# Designing a minibinder against ribosomal protein bL21

The target is large ribosomal subunit protein bL21 from Ferrimicrobium.

Target sequence: MYAVVDVGSKQAKVFEGRTVLVERIHALAGDEVSLRPVLFVDDDRVLARSDELARVTVRGEIVDEVKGTKVIGFRYKSKANERKHFGHRQKYTRVKITSIVAE

Starting minibinder: ENVIIITIKEEPTKEMIKDGIKEGMRILKEEKEPTTVWVLFLDKNGYNNVVLRLRLDREKGIFKLLIIIIEGNSKTEKRYEIPAN

The two are predicted to dock like this:
């Protein structure tokens, strides 16, 4: 049994008791959150329509914040012998999947 | 079993569905473990238009394809077997 959920601009497969990285959520560790299901799969039972997925609940618990790959950009236009690199790391929230329920 | 998810955030044409099937079959031929490939075609609101499920039965040498077509509140399921050789 697993679901596919939105994790921001992407989708990820999730299993009960496992963690997933989602785009930053402004919440505290231990807070409960819901993730939007895009697909639910339990053996031969496949729920894919929006009305079917409305009955699917994916809940998780905030674990911590994780920094992803550093994204490098230029703040200044380059001059002859001077360049500055500003690093930006995409921040993610680690969520432990506590339940996946389909009515 | 290994599960691979491919999402395409476009309303599919027939050509795009065929390309999704070909890519799923290519992935399955390269995988060494039993694998399910899902290809999800999502509309602008993040809802499924078409869902592909592909599996490779190595003993029979066939790909098992499930196509789920979603139109409003209706769902049409079609199943095909495609020779793997």

All structures and binding outcomes here are computational predictions, and none has been measured in an experiment.

## Strand 3 and the loops at positions 9 and 48

What happens when V51A shortens a side chain in the binder's third strand? Predicted binding is much weaker than for the starting design, which serves as the first parent. Binder Val51 only grazes target Leu39 and Ala48, yet with alanine there the binder can no longer be placed reliably on the target. So light a contact hardly explains so large a loss. Valine favors strands more than alanine does and fills more space, so it may help hold this part of the sheet in shape. The parent keeps Val51.

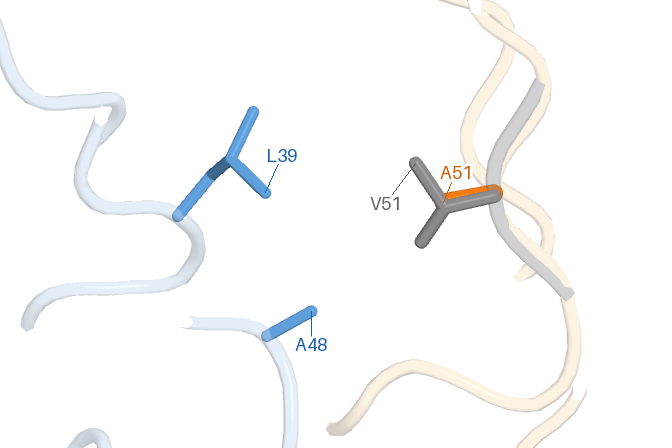
V51A, laid onto the parent's pose near target Leu39 and Ala48, with the old side chain in gray, the new one in orange and target residues in blue. Here and below, any dashes link polar atoms that lie close in one sampled model; some don't hold up in repeat predictions, and the text doesn't count them.

How does K9L, in a loop of the binder, affect the complex? Predicted affinity decreases, and the variant is set aside. Binder Lys9 donates a hydrogen bond to the backbone of Ser9, in a loop of the target. Leucine has no polar group to offer that backbone and finds no lasting contact in its place, so the missing bond is the likely cost.

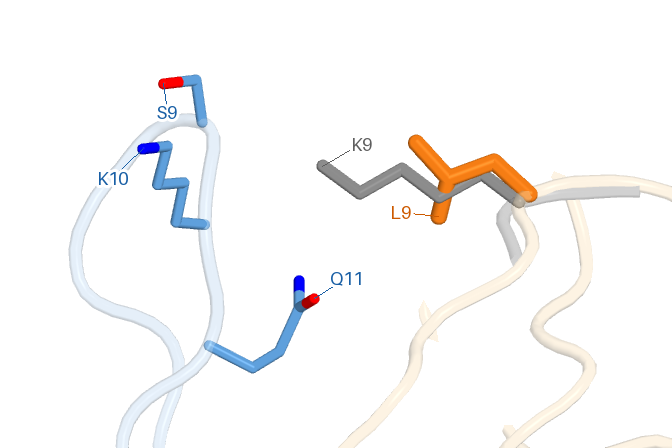
K9L beside target Ser9, Lys10 and Gln11.

And what of N48P, in another binder loop? This mutation is expected to hurt. Binder Asn48 hydrogen bonds to the backbone of both Val38 and Ala48 of the target, a job that suits an amide able to donate and accept. Proline merely rests against Val38.

The effects spread, too. Binder Gly46 loses its backbone hydrogen bond to target Arg36, and binder Lys75 stops leaning on target Arg49. Binder Ile68 and Lys75 gain contacts with target Val46, but these apparently do not make up for the losses. Asn48 stays.

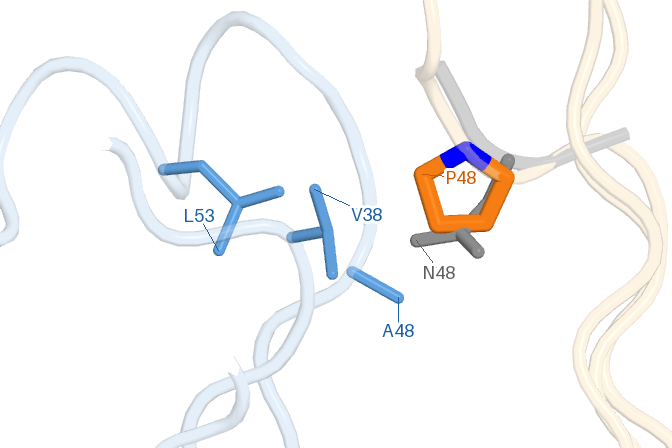
N48P with target Val38, Ala48 and Leu53.

## Along the binder's sheet and its loops

What do I5T/I68E do together, in the binder's first and fourth strands? Predicted binding is far weaker, and the pair is dropped. In the parent, Ile5 lies against target Val4 and Ile68 brushes target Val46, while the variant has no dependable bound arrangement. Both mutations put a polar group where a hydrocarbon side chain faces a valine, and glutamate adds a charge that is costly to shield from water. Either could be responsible, and this variant cannot separate them.

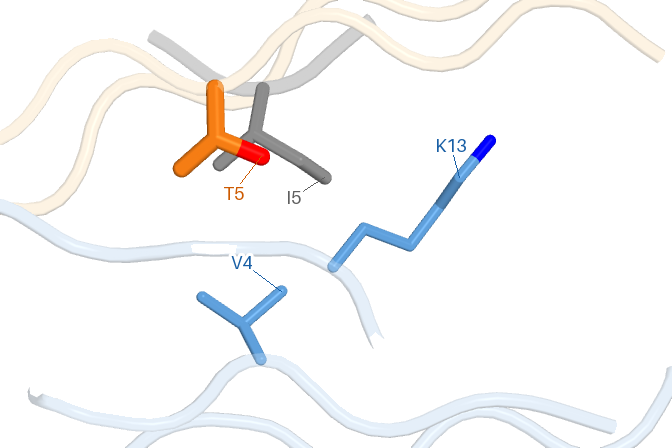
The I5T mutation near target Val4 and Lys13.

Back at binder position 51, how does the larger side chain of V51I fare? Predicted affinity goes down, though less steeply than with alanine. Isoleucine skims target Leu39 and Ala48 just as valine does, and binder Lys75 picks up a hydrogen bond to the backbone of target Val46. These contacts do not account for the decline. With a smaller and a larger residue both doing worse, the position may simply have a close size requirement, and the valine remains.

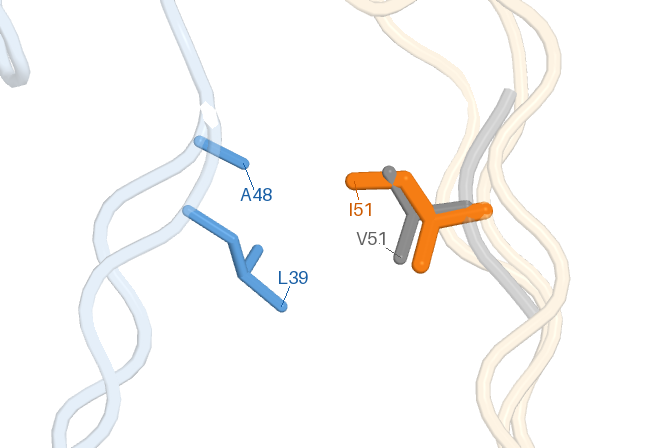
V51I next to target Leu39 and Ala48.

What does an aromatic ring do at binder position 9, as in K9Y? Binding is predicted to be weaker. Unlike leucine, tyrosine does make hydrogen bonds, to target Asp6 and Gln11, but it gives up the one that Lys9 makes to the backbone of target Ser9. The two replacements have in common the loss of that bond and of a positive charge, so one or both of these probably matter. New hydrogen bonds need not be worth as much as the interaction they displace, and the parent retains lysine.

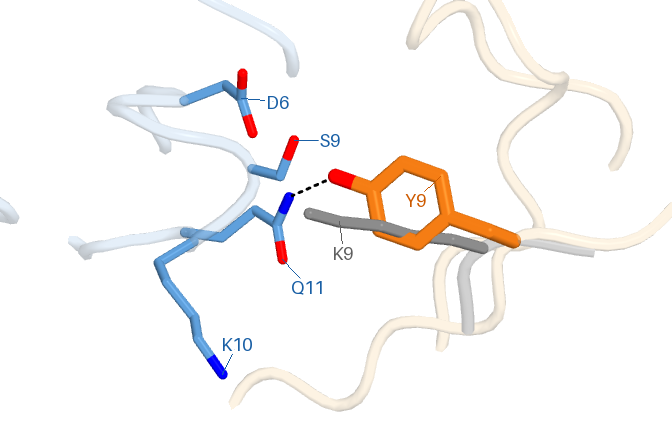
K9Y among target Asp6, Ser9, Lys10 and Gln11.

How much difference does N2T make, at the start of the binder's first strand? It is expected to hurt a great deal and is not adopted. Binder Asn2 has only a glancing contact with target Lys13, and threonine has no consistent partner, while elsewhere binder Leu40 settles against target Leu39. Changes this small leave the size of the drop unexplained. One possibility is an effect on the neighboring binder Val3, which lies against target Tyr2 and Lys13 and makes a backbone hydrogen bond to Lys13.

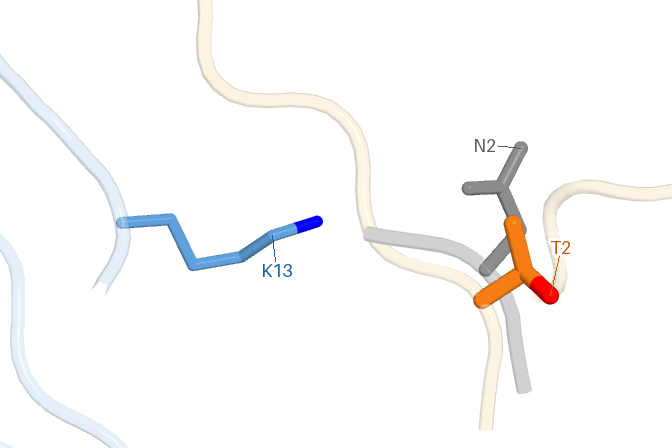
N2T beside target Lys13.

Farther along that strand, what comes of exchanging one polar residue for another with T7Q? Predicted affinity falls sharply, so Thr7 is retained. Binder Thr7 both hydrogen bonds to target Gln11 and fits snugly against it, whereas the glutamine variant yields no trustworthy model of the complex. Threonine is short, branched and comfortable in a strand, and it holds its hydroxyl close to the backbone. Glutamine can also hydrogen bond, but its polar end sits farther out on a flexible chain, which may be the wrong reach for this partner.

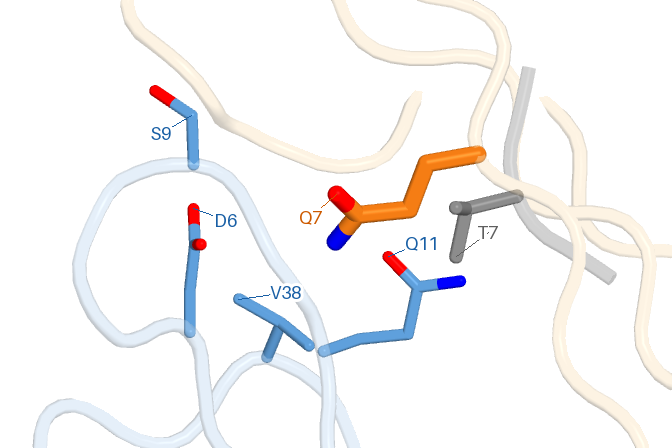
T7Q with target Asp6, Ser9, Gln11 and Val38.

What if two binder loops change at once, in K9I/N48S? Predicted binding is much weaker, and neither mutation is kept. The parent's Lys9 and Asn48 bond to the target backbone at Ser9, Val38 and Ala48, and the variant has no convincing docked position. Isoleucine cannot stand in for lysine's amino group, and serine is probably too short to span both of asparagine's partners. This agrees with the earlier losses at each position, although the blame cannot be divided between the two.

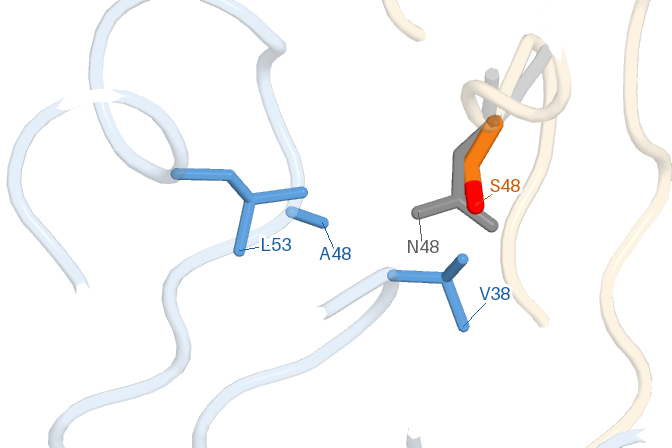
The N48S mutation near target Val38, Ala48 and Leu53.

## The helix and strands 2 and 5

What follows from reversing two charges on the binder's first helix, with E15K/E30K? Predicted binding is stronger, and this variant becomes the parent. Neither position keeps up any contact with the target, as glutamate or as lysine, so direct contacts do not explain the gain. The pair raises the binder's net charge by four units, which might alter long-range electrostatics or the balance of charges within the binder itself. Whether one mutation or both are needed is unknown.

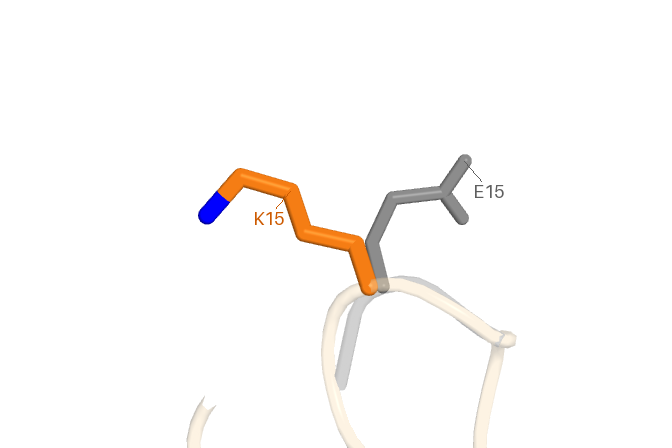
The E15K mutation, with no target residue close enough to be drawn.

How does this new parent respond to L40V, in its second strand? The mutation is expected to hurt severely and is left behind. Binder Leu40 sits just within reach of target Val4, Val38 and Leu39, and with valine the prediction no longer settles on a reliable complex. Although each contact is faint, the leucine faces a cluster of hydrophobic side chains. Valine is shorter and branches nearer the backbone, so it may leave a gap in that cluster or disturb the binder's own packing.

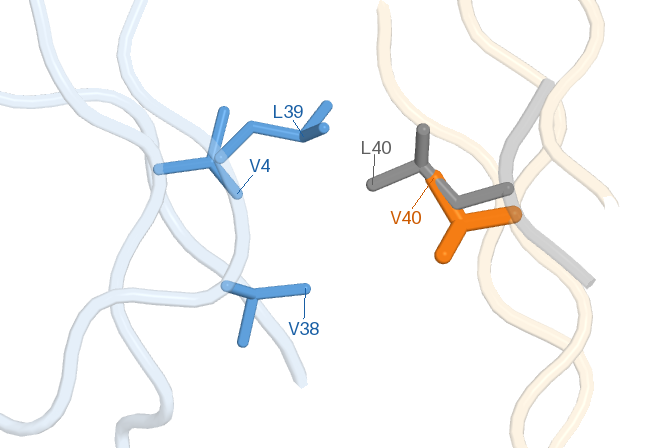
L40V facing target Val4, Val38 and Leu39.

What is the effect of K75S, in the binder's fifth strand? Predicted affinity increases, and the mutation joins E15K/E30K in the parent. Binder Lys75 has mixed surroundings: it forms a salt bridge with target Glu52, but it also lies against target Arg49, bringing two positive charges close together. Serine gives up the salt bridge and removes the repulsion while staying in contact with Arg49. Binder Asn73 also gains a contact with target Asp51.

A reasonable inference is that the salt bridge was worth less than the relief of that repulsion and the added contact. A charged residue has to be judged against all of its neighbors.

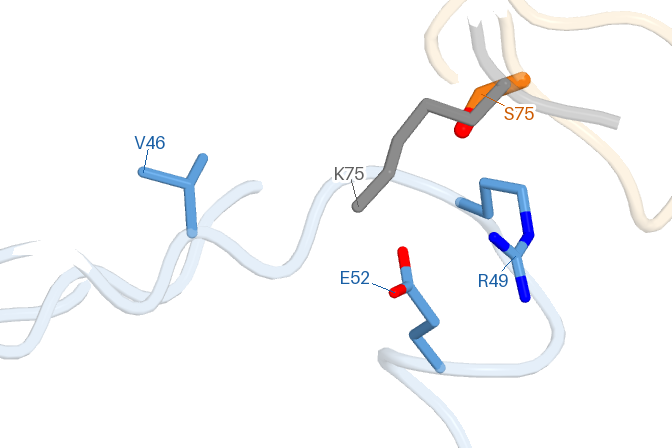
K75S near target Val46, Arg49 and Glu52.

## Strand 4, the outer loop and the faces of the sheet

Where does R58K/I70V leave the design? Predicted binding is essentially unchanged, so the parent stays as it is. Binder position 58, in a loop, does not engage the target with either arginine or lysine. In the fourth strand, binder Ile70 touches target Ala48 and Arg49, and the shorter valine keeps only the Arg49 contact. Both exchanges look tolerable, though a pair alone cannot exclude two effects that cancel.

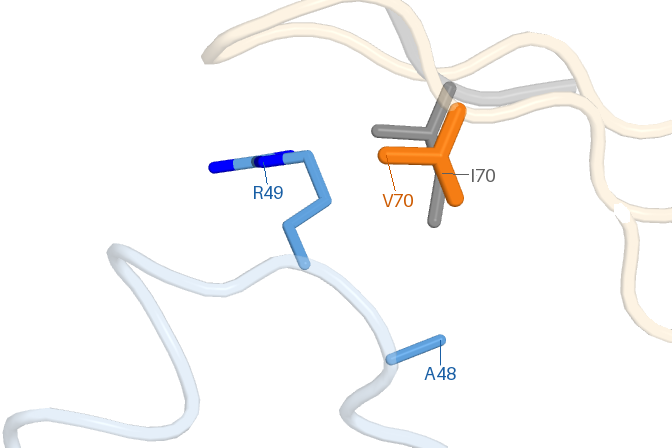
The I70V mutation beside target Ala48 and Arg49.

What, then, does R58K do by itself? Predicted affinity again holds about level, and the mutation is not carried forward. Neither side chain has a regular partner on the target, and the positive charge is preserved. That is consistent with a loop position where the choice between these two basic residues matters little.

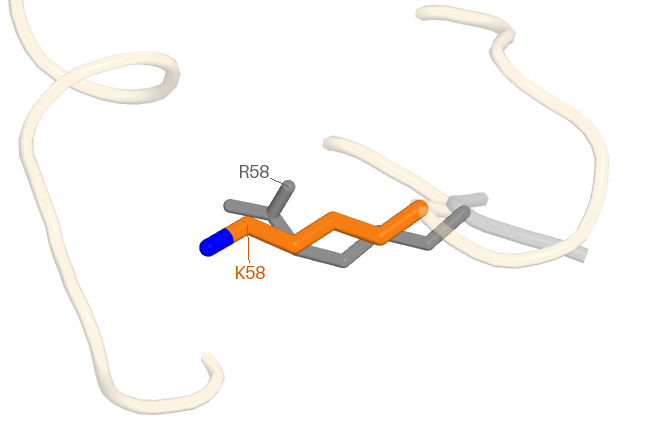
R58K, with no target residue near enough to appear.

How do two acidic residues, introduced by L42E/N45D, suit the binder's second strand and the loop after it? They are expected to hurt badly, and both are discarded. In the parent, Leu42 rests against target Gln11 and Asn45 just reaches target Arg36. For the variant, no binding position can be assigned with confidence.

An aspartate near an arginine might seem attractive, but nothing here shows a salt bridge forming. Glutamate, meanwhile, puts a charge where a hydrophobic side chain met the target, which is a plausible cost. Neither mutation appears alone, so the cause remains open.

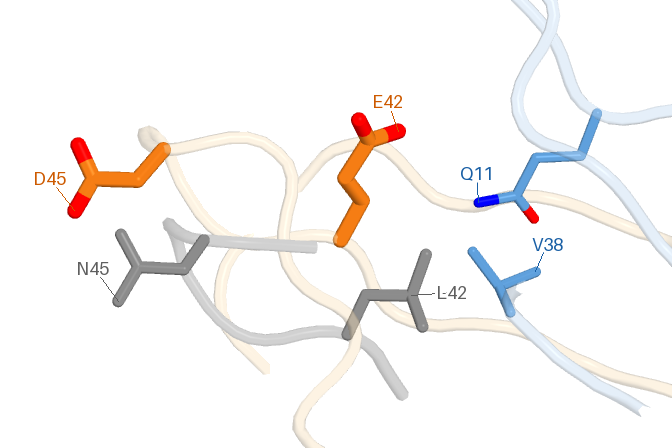
L42E/N45D with target Gln11 and Val38.

What happens with W38F/S75P, in the binder's second and fifth strands? Binding is predicted to be far weaker, and the parent is unchanged. Binder Trp38 hydrogen bonds to target Tyr2 and spreads its rings across target Leu39, Val41 and Val46, while binder Ser75 touches target Arg49. The variant produces no credible complex.

Phenylalanine is smaller than tryptophan and lacks the ring NH that can donate a hydrogen bond. Proline, like serine, carries no charge to repel Arg49, but it has no backbone NH and tends to disrupt strands. Either mutation, or both, could explain the result.

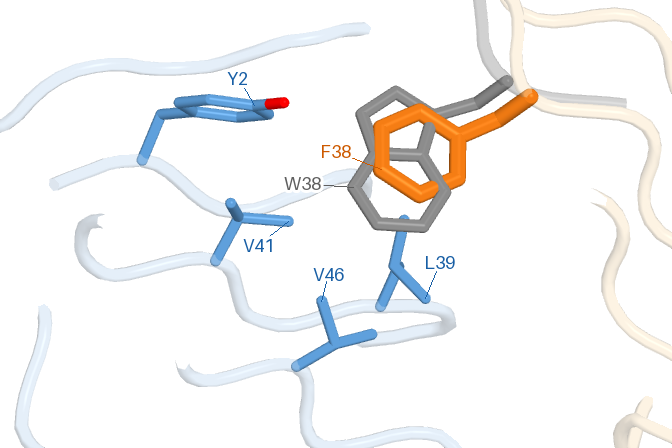
The W38F mutation with target Tyr2, Leu39, Val41 and Val46.

And how does I70V behave without R58K? It is expected neither to help nor to hurt appreciably, and the parent keeps isoleucine. As before, binder Val70 stays against target Arg49 and loses touch with target Ala48, so that contact seems dispensable. With each mutation about neutral on its own, the earlier pair is unlikely to have hidden large opposing effects.

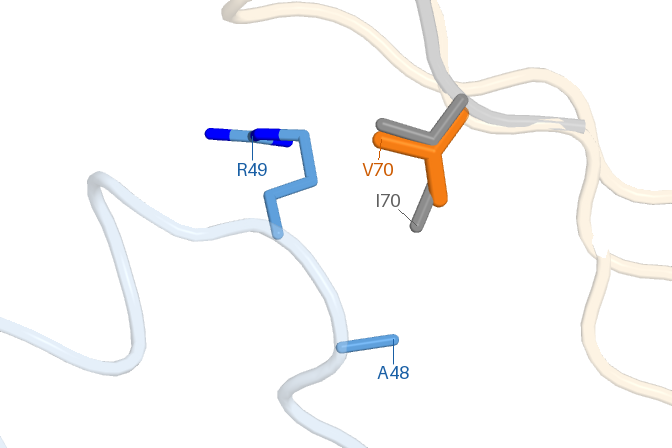
I70V on its own, next to target Ala48 and Arg49.

## The whole interface

The best design carries E15K/E30K/K75S, and its predicted binding is much stronger than that of the starting design, with a confidently modelled interface.

Final minibinder: ENVIIITIKEEPTKKMIKDGIKEGMRILKKEKEPTTVWVLFLDKNGYNNVVLRLRLDREKGIFKLLIIIIEGNSSTEKRYEIPAN

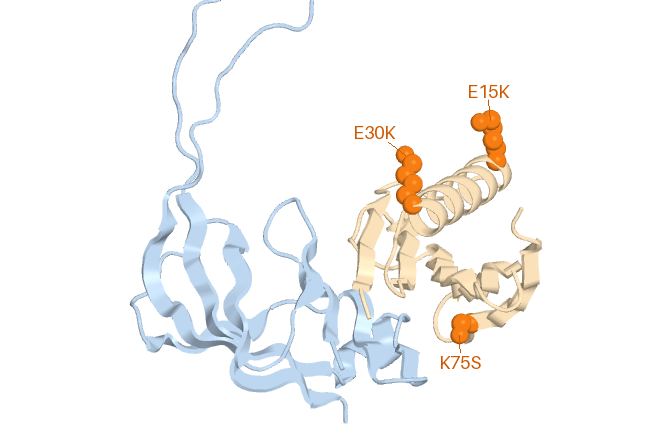
The final complex, with the target in pale blue, the binder in pale orange and the side chains that differ from the start as orange spheres.

What does this target want from a binder? The predictions favor hydrophobic side chains over its strands: binder Val3 against target Tyr2 and Lys13, Ile5 against Val4, and the large Trp38 across Leu39, Val41 and Val46, with a hydrogen bond to Tyr2. Target Gln11 is met by binder Leu42 and the short, polar Thr7. Support for Ile5, Trp38 and Leu42 comes from their contacts and from paired mutations, while Val3 was never varied.

At the target's exposed backbone, the predictions favor precisely placed hydrogen bonds, from binder Lys9 to Ser9 and from binder Asn48 to Val38 and Ala48. The binder's own backbone adds bonds to target Lys13, Arg36 and Arg49. Beside target Arg49, a small uncharged serine is preferred to lysine at binder position 75, and either isoleucine or valine serves at position 70. Away from the interface, the lysine pair at binder positions 15 and 30 is favored for reasons the contacts do not reveal.

The predictions argue against giving up those hydrogen bonds or placing a positive charge next to target Arg49. Less certainly, they discourage polar or acidic replacements for the hydrophobic contacts, and proline at the interface. They also advise care with binder Asn2, Leu40 and Val51, which make only light contact with the target yet lose predicted affinity with every replacement tried.